A binder for a surface that mixes aromatic rings, exposed helix and acidic side chains has a chemical problem to solve: it must cover the nonpolar parts while giving a partner to any polar group it takes away from water. Here that surface belongs to an actinomycete protein containing an Activator of Hsp90 ATPase homologue 1/2-like C-terminal domain, and the binder is a 113-residue nanobody. Every structure and outcome below comes from prediction, and none from an experiment.

Target sequence: MHVSAETVVPAPPGRVWELVTTPEGFARWYAFGGATIDLRPGGTMALRWDEHGVSAARVVDVQEGRLWSFRWEPGPGALVEISLLPAADGTDVRIVESGDLEDPGLSEMAWQSALGLLRDLALRED

Starting nanobody: EVQLVESGGGVVQPGGSLRLSCVASRIKYGLLLMAWYRQTPGNQRDWLATIMLFAPISYADSVKGRFTVSRDNAKNTVYLQMNSLRPEDTALYYCRDKVSDYWGQGTLVTVSS

Predicted structure:
Amino acid sequence: MHVSAETVVPAPPGRVWELVTTPEGFARWYAFGGATIDLRPGGTMALRWDEHGVSAARVVDVQEGRLWSFRWEPGPGALVEISLLPAADGTDVRIVESGDLEDPGLSEMAWQSALGLLRDLALRED
Amino acid sequence: EVQLVESGGGVVQPGGSLRLSCVASRIKYGLLLMAWYRQTPGNQRDWLATIMLFAPISYADSVKGRFTVSRDNAKNTVYLQMNSLRPEDTALYYCRDKVSDYWGQGTLVTVSS
Repeated sequence: MHVSAETVVPAPPGRVWELVTTPEGFARWYAFGGATIDLRPGGTMALRWDEHGVSAARVVDVQEGRLWSFRWEPGPGALVEISLLPAADGTDVRIVESGDLEDPGLSEMAWQSALGLLRDLALRED
Repeated sequence: EVQLVESGGGVVQPGGSLRLSCVASRIKYGLLLMAWYRQTPGNQRDWLATIMLFAPISYADSVKGRFTVSRDNAKNTVYLQMNSLRPEDTALYYCRDKVSDYWGQGTLVTVSS
């Protein structure tokens, strides 16, 4: 089972990569309470939703500038893959979450909402 | 731009229950990160609970087990079910969209015999 969300972010791939891989970037569109990310296979992650809630994850794959993935903890956790592809008017960002999803429709809605914020955040920075 | 309207407050006896609603309009990204707060005169707003679109609900220790947050995404509404109410729960209750940092105007809950 999997869900996917996709949008074109009006920024160069390098800038989008920074937004989707760094703690500072993630905090602006998804991990609103802050993040820690050891961006290497097997690296640990903590994603904070606000000052009270946190979710743990672990990095699985990193293909610099193109794709990275992480798995929610504790296991078995869903796998999240974030991939970038250059587009005429920016960068195509695709997020796929796969595994045993408790509520696939909610997961898809959540990723679509977060990607909308990411797109608008990039527009304001131009 | 975002507007949040709380409702459902009123006067209730100790041990009673109330269900508060927070209806969001013009909310662009959905109910990603919503929270409930309360305030008594002369004090700071106290956090009660946070509800996220994709993460577990968090509660303040003072209300855990008595208050429950839920949502209806189709109606852009967040709810606060308050049970076993005590006089110290008397306050103005607010919802907040933490993504846009907008607050509602609040709804008054009075718990007295």

Residues are numbered sequentially along each chain, without an antibody numbering scheme, and substitutions always refer to the binder. At the start, the binder's CDR1 lies against a target helix bearing S113 and D120, CDR2 sits by the target's Y30 and W49, and CDR3 reaches the target's F32, D50 and E51. Each variant is made from, and compared with, the best design so far.

We begin with Y29W in CDR1. The tyrosine rests on the target's G116, L117 and D120, with hydrogen bonds to D120 and, through backbone, to S113. Predicted affinity is essentially unchanged. Tryptophan preserves these interactions and also packs against S113, while binder L32 reaches target L117. Either ring can apparently cover the helix and donate a hydrogen bond, and the tyrosine stays.

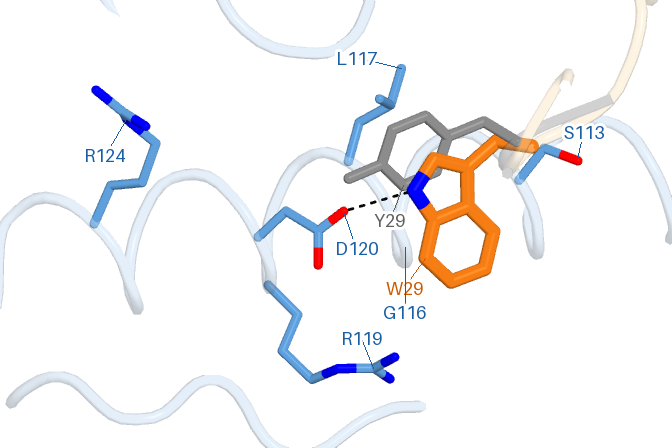
Y29W beside target S113, G116, L117 and D120, with the old side chain in gray, the new one in orange and target residues in blue. Throughout, dashed lines are the polar contacts of just the one model drawn; the description keeps to bonds found in a majority of the models.

Next comes K28N+L33I+S58T+K98R. Binder K28 forms a salt bridge with target D120, and K98 does so with target D50 and E51. Binder L33 lies on the target's F32 and W49, while S58 only grazes its G53. This variant scores below the starting design, and the model cannot place it reliably. Losing the charge at position 28 may matter, but the four effects cannot be separated.

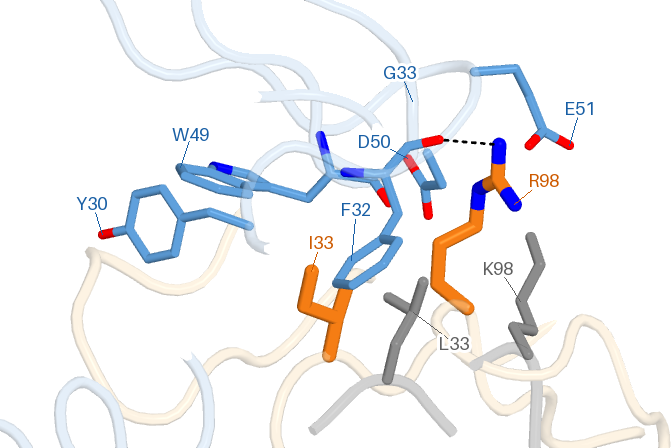
K98R and L33I with target F32, W49, D50 and E51.

K28P+M52H+I57P+K98D alters the same two lysines, along with M52, which leans on target W49, and I57, which has no lasting contact. The combination is expected to hurt. No dependable complex emerges, so we can only infer causes: an aspartate near the target's acidic loop should be repelled, and two prolines could distort the binder's loops.

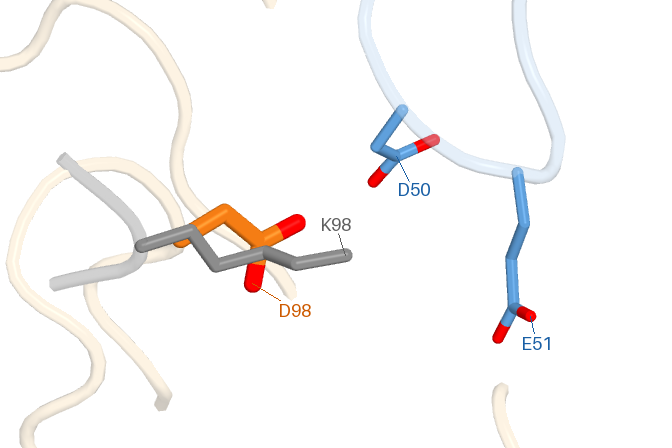
K98D near target D50 and E51.

F54W enlarges a CDR2 ring that sits against the target's Y30, W49 and A110. It scores about level with the starting design and is not kept. The indole also reaches target F32 and A114, and binder L32 meets target L117, but binder N73 leaves target M109. More contact evidently need not mean a better predicted interface.

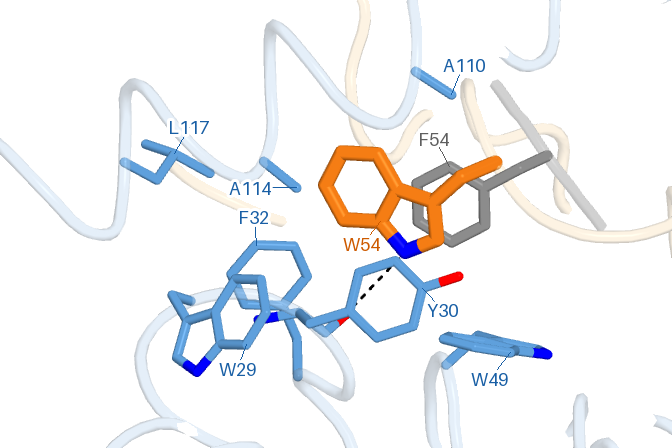
F54W among target Y30, F32, W49, A110 and A114.

Y29L+T50L+L53A+F54V changes both aromatic residues just discussed, together with T50, which hydrogen-bonds to target D50, and L53, which covers target M109 and A110. The variant is predicted to weaken binding. Its placement is uncertain; it gives up hydrogen-bonding groups and nonpolar bulk at once, and either loss could be responsible.

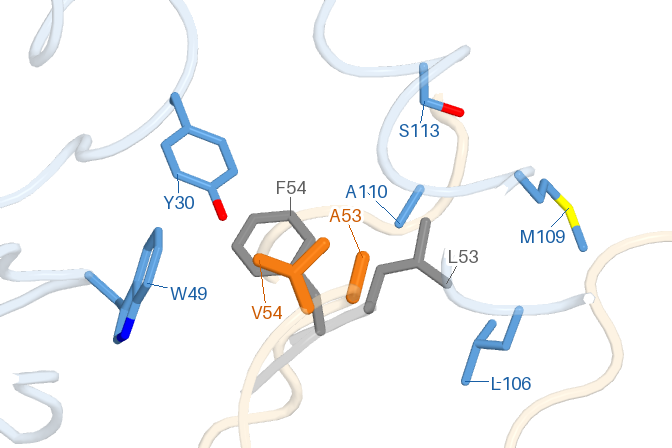
F54V and L53A with target Y30, W49, M109 and A110.

T50Y changes only the CDR2 threonine that packs and hydrogen-bonds against target D50. Predicted affinity falls, and the binder finds no convincing position. Tyrosine still has a hydroxyl, but carries it on a long, rigid side chain that probably cannot fit where threonine does.

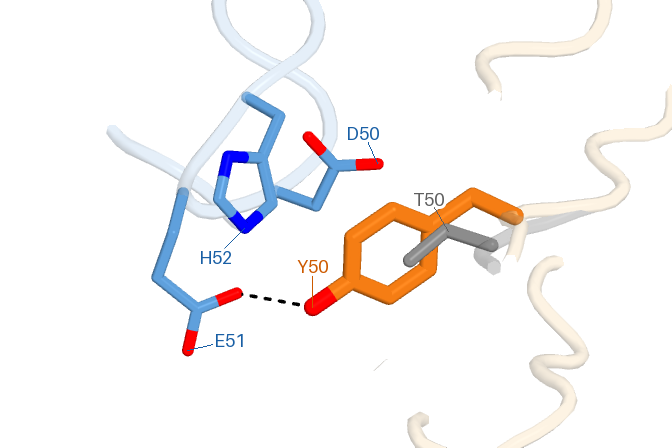
T50Y near target D50, E51 and H52.

In Y29F+T50D+M52E+L53V, the residues replaced are the binder's partners for target D120, D50, W49 and the M109/A110 patch, respectively. This variant scores far below the starting design, with no trustworthy structure to inspect. Two new carboxylates near an acidic target loop are a plausible cause, although the tyrosine hydroxyl and some leucine bulk also disappear.

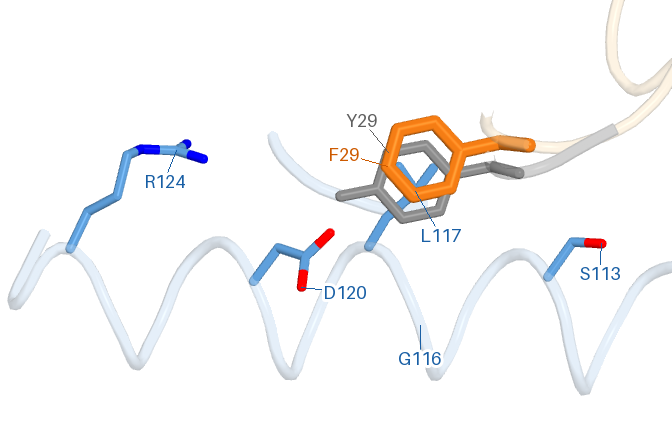
Y29F beside target S113, G116, L117 and D120.

T50P puts a proline in place of the threonine bonded to target D50. It is expected to hurt, and the binding geometry is left unresolved. Proline is compact, so size alone seems not to be enough here: it has no hydroxyl and may also strain the backbone.

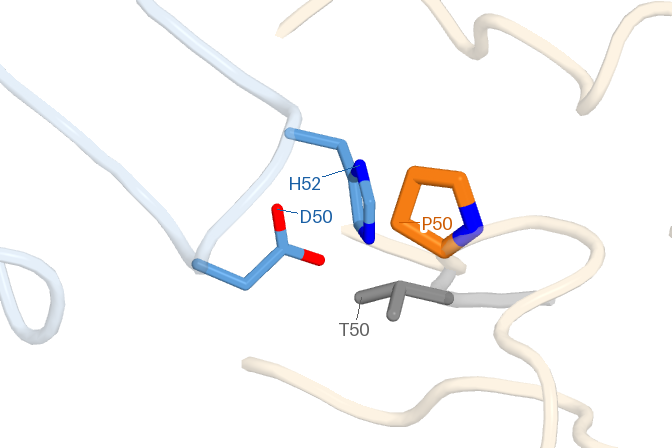
T50P near target D50 and H52.

L33K exchanges the CDR1 leucine lying on target F32 and W49 for a cation. Predicted affinity falls sharply, and the model settles on no clear arrangement. Although target D50 is nearby, the likely problem is the cost of stripping water from a charge in an aromatic patch.

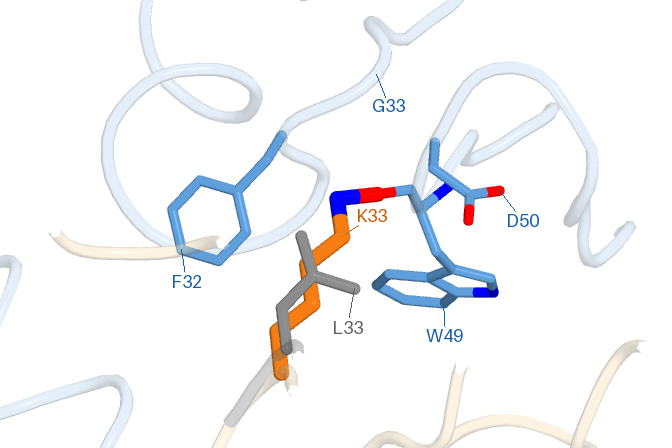
L33K with target F32, W49 and D50.

S58Y replaces the CDR2 serine that hardly reaches target G53. The modelled interface improves, and this becomes the best design so far. Tyrosine packs against both G53 and W49 of the target, suggesting that its ring spans a gap that serine leaves open.

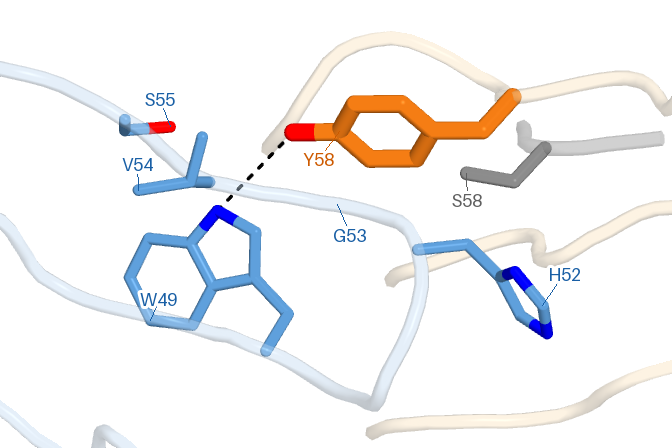
S58Y beside target W49, H52 and G53.

Y58L then changes that tyrosine, with its contacts to target W49 and G53. It scores below the best design so far. Leucine touches target H52 and G53 but no longer W49, so the benefit of tyrosine probably depends on its reach, flat ring or hydroxyl more than on hydrophobicity alone.

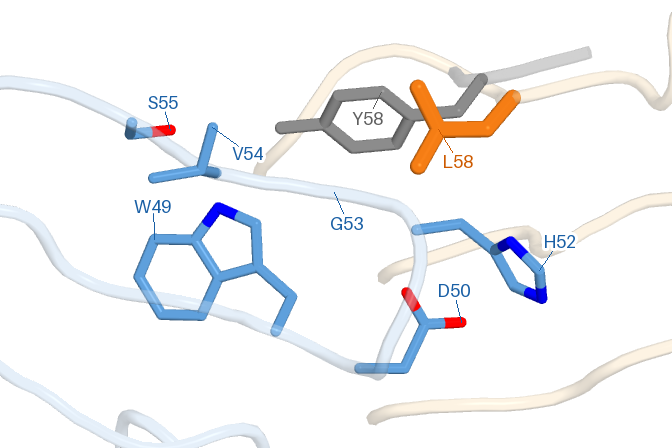
Y58L with target W49, H52 and G53.

Y29W returns, now alongside binder Y58, again replacing the ring that lies along the target helix from S113 to D120. Predicted affinity holds about steady. The hydrogen bonds survive, packing on target S113 is added, and binder L32 and V99 both reach target L117. These extra contacts bring no clear gain, and Y29 remains.

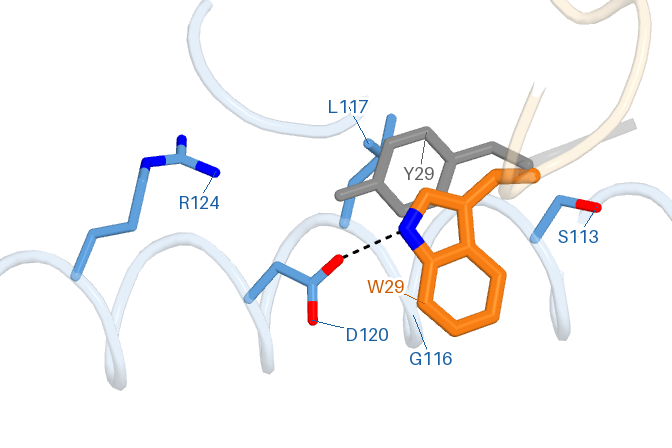
Y29W against target S113, G116, L117 and D120.

M52S shortens the CDR2 methionine that packs on target W49. The substitution is predicted to strengthen binding and is carried forward with Y58. Serine makes no consistent target contact, while binder F54 gains one with target A114. The contacts do not fully explain the result; removing a long, flexible side chain may let the loop settle more closely.

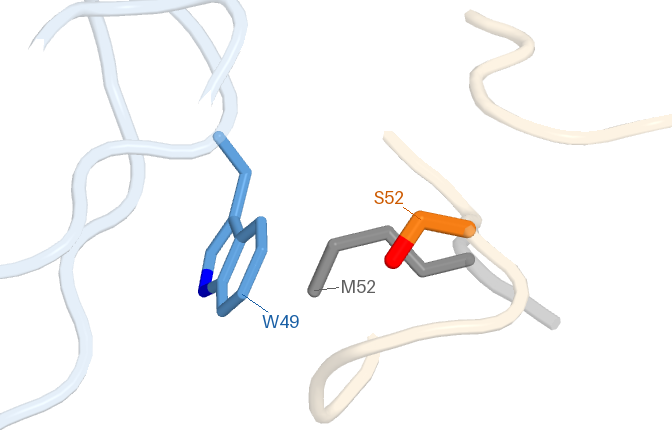
M52S next to target W49.

L33M+L53I+K98Q+V99L touches all three CDRs. In the current model, binder L33 meets target F32 and W49, L53 meets L106 and A110, K98 pairs with D50 and E51, and V99 rests on F32. The modelled interface deteriorates. Binder I53 and L99 keep their predecessors' contacts, but M33 loses target F32, and Q98 offers only a hydrogen bond to target D50. The backbone hydrogen bond between binder Y29 and target S113 also goes, as does packing on target A114 and M109. The lost salt bridges are one reasonable suspect among several.

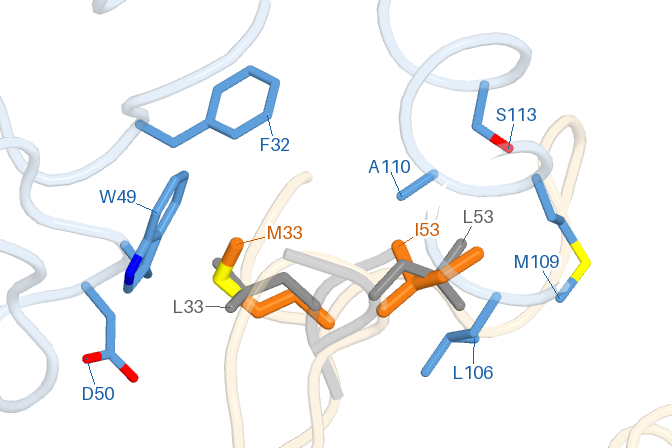
L53I and L33M with target F32, W49, L106 and A110.

T50I swaps the threonine at target D50 for another beta-branched residue. Predicted affinity falls. Isoleucine still packs on the aspartate but cannot hydrogen-bond to it. Together with the tyrosine and proline results, this suggests that the position needs a hydroxyl on a short side chain.

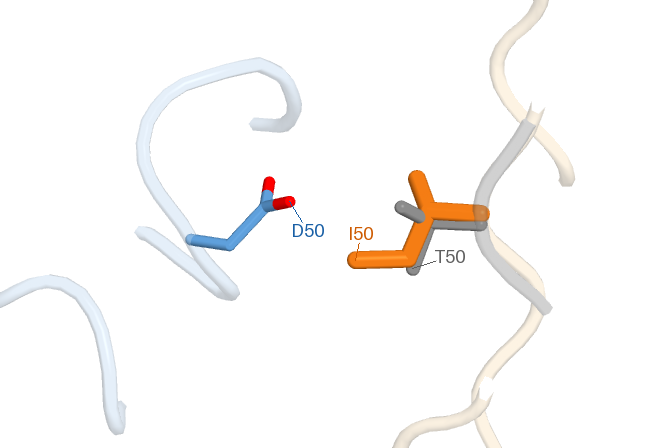
T50I beside target D50.

L33R places arginine where leucine covers target F32 and W49. It scores far below the best design so far. Arginine keeps F32 and hydrogen-bonds to the backbone of W49, but stops packing on that residue. Binder L32 gains target F32, while binder L53, K98 and V99 lose packing on target L106, D50 and F32, respectively. As with lysine, a long, charged side chain seems ill suited to this aromatic patch.

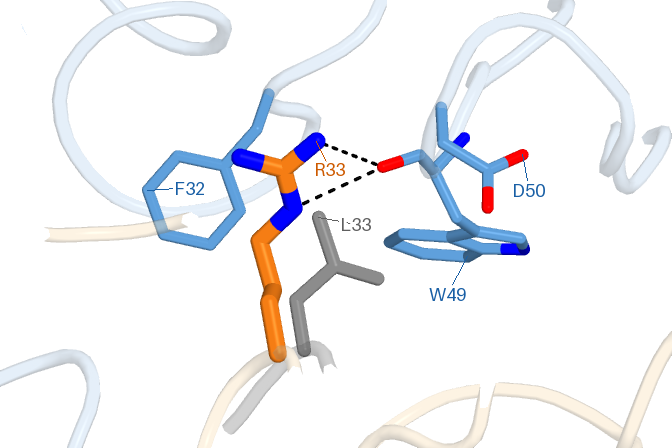
L33R with target F32, W49 and D50.

L33F+L53A+F54L+Y58T enlarges the leucine on target F32 and W49 and shrinks three CDR2 residues. Binder L53 touches target L106 and A110; F54 touches Y30, F32, W49, A110 and A114; and Y58 now lies along W49, D50, H52 and G53, with a hydrogen bond to D50. The set is predicted to weaken binding. Binder F33 adds target D50 and A53 keeps its partners, but L54 loses both target alanines and T58 merely brushes target H52. Smaller gains and losses occur elsewhere. Removing Y58 plausibly contributes, given the Y58L result, though it is not isolated here.

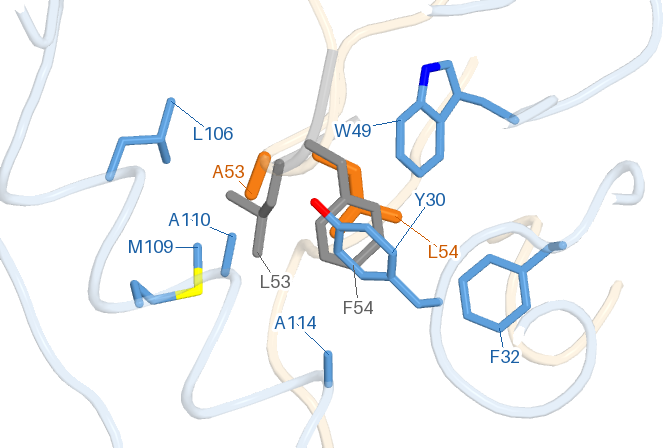
F54L and L53A with target Y30, W49, L106 and A110.

Y29W+L33I+F54P+V99P changes the tyrosine on the target's D120 helix, the leucine on its F32 and W49, the phenylalanine between its Y30, W49 and A110, and the valine on its F32. Predicted affinity rises greatly, and all four substitutions are kept. Binder W29 adds packing on target S113 and a hydrogen bond to the backbone of target G116. Binder I33 retains both aromatic partners, P54 holds target Y30, W49 and A110 while releasing F32 and A114, and P99 extends to target L117. Binder L32 gains target F32 and A110, and S52 meets target W49, although K98 loses its salt bridge to target D50. The prolines may stiffen their loops in a suitable shape, but no single substitution can take the credit, and Y29W alone is neutral both times it is tried.

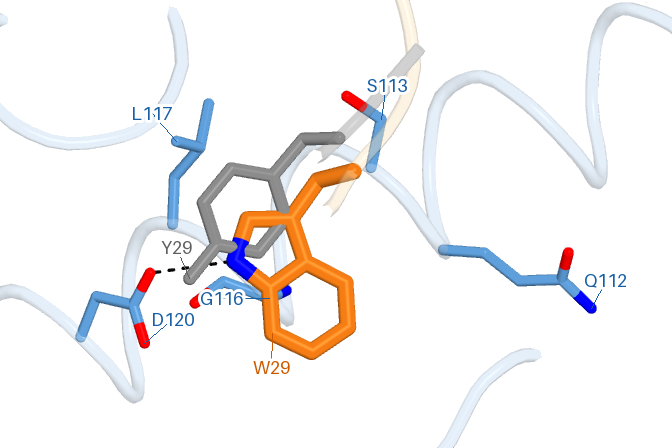
Y29W along target S113, G116, L117 and D120.

This variant is the best design overall. It carries Y29W+L33I+M52S+F54P+S58Y+V99P, scores far above the starting nanobody and has a confidently predicted interface.

Final sequence: EVQLVESGGGVVQPGGSLRLSCVASRIKWGLLIMAWYRQTPGNQRDWLATISLPAPIYYADSVKGRFTVSRDNAKNTVYLQMNSLRPEDTALYYCRDKPSDYWGQGTLVTVSS

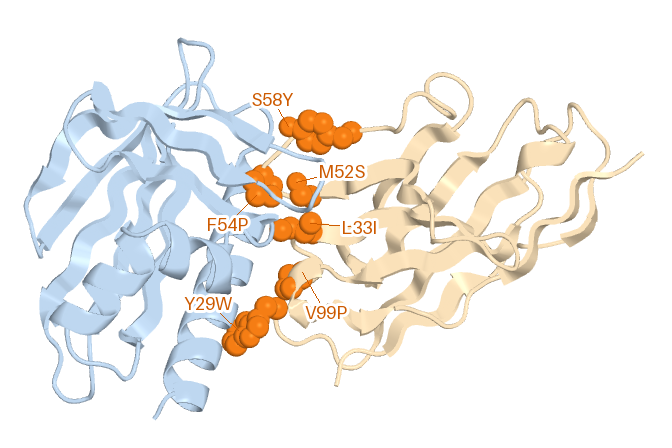
The whole final complex, with the target in pale blue, the binder in pale orange and side chains that differ from the start as orange spheres.

For this target, the predictions favor nonpolar cover for the F32 and W49 rings, bordered by well-placed polar groups. Binder position 33 suits leucine or, in the final combination, isoleucine. Position 29 suits an aromatic hydrogen-bond donor lying along the helix toward target D120. Position 50 favors threonine for target D50, position 52 favors small serine over methionine, and position 58 favors tyrosine near target G53. Nonpolar residues at 53, 54 and 99 complete the packing, with proline at 54 and 99 supported only as part of a group. The lysines at 28 and 98 pair with target D120 and E51 and seem worth keeping, though neither is tested alone. The predictions argue against a positive charge at 33, against a bulky or hydroxyl-free residue at 50 and, less directly, against acidic side chains facing the target's D50 and E51.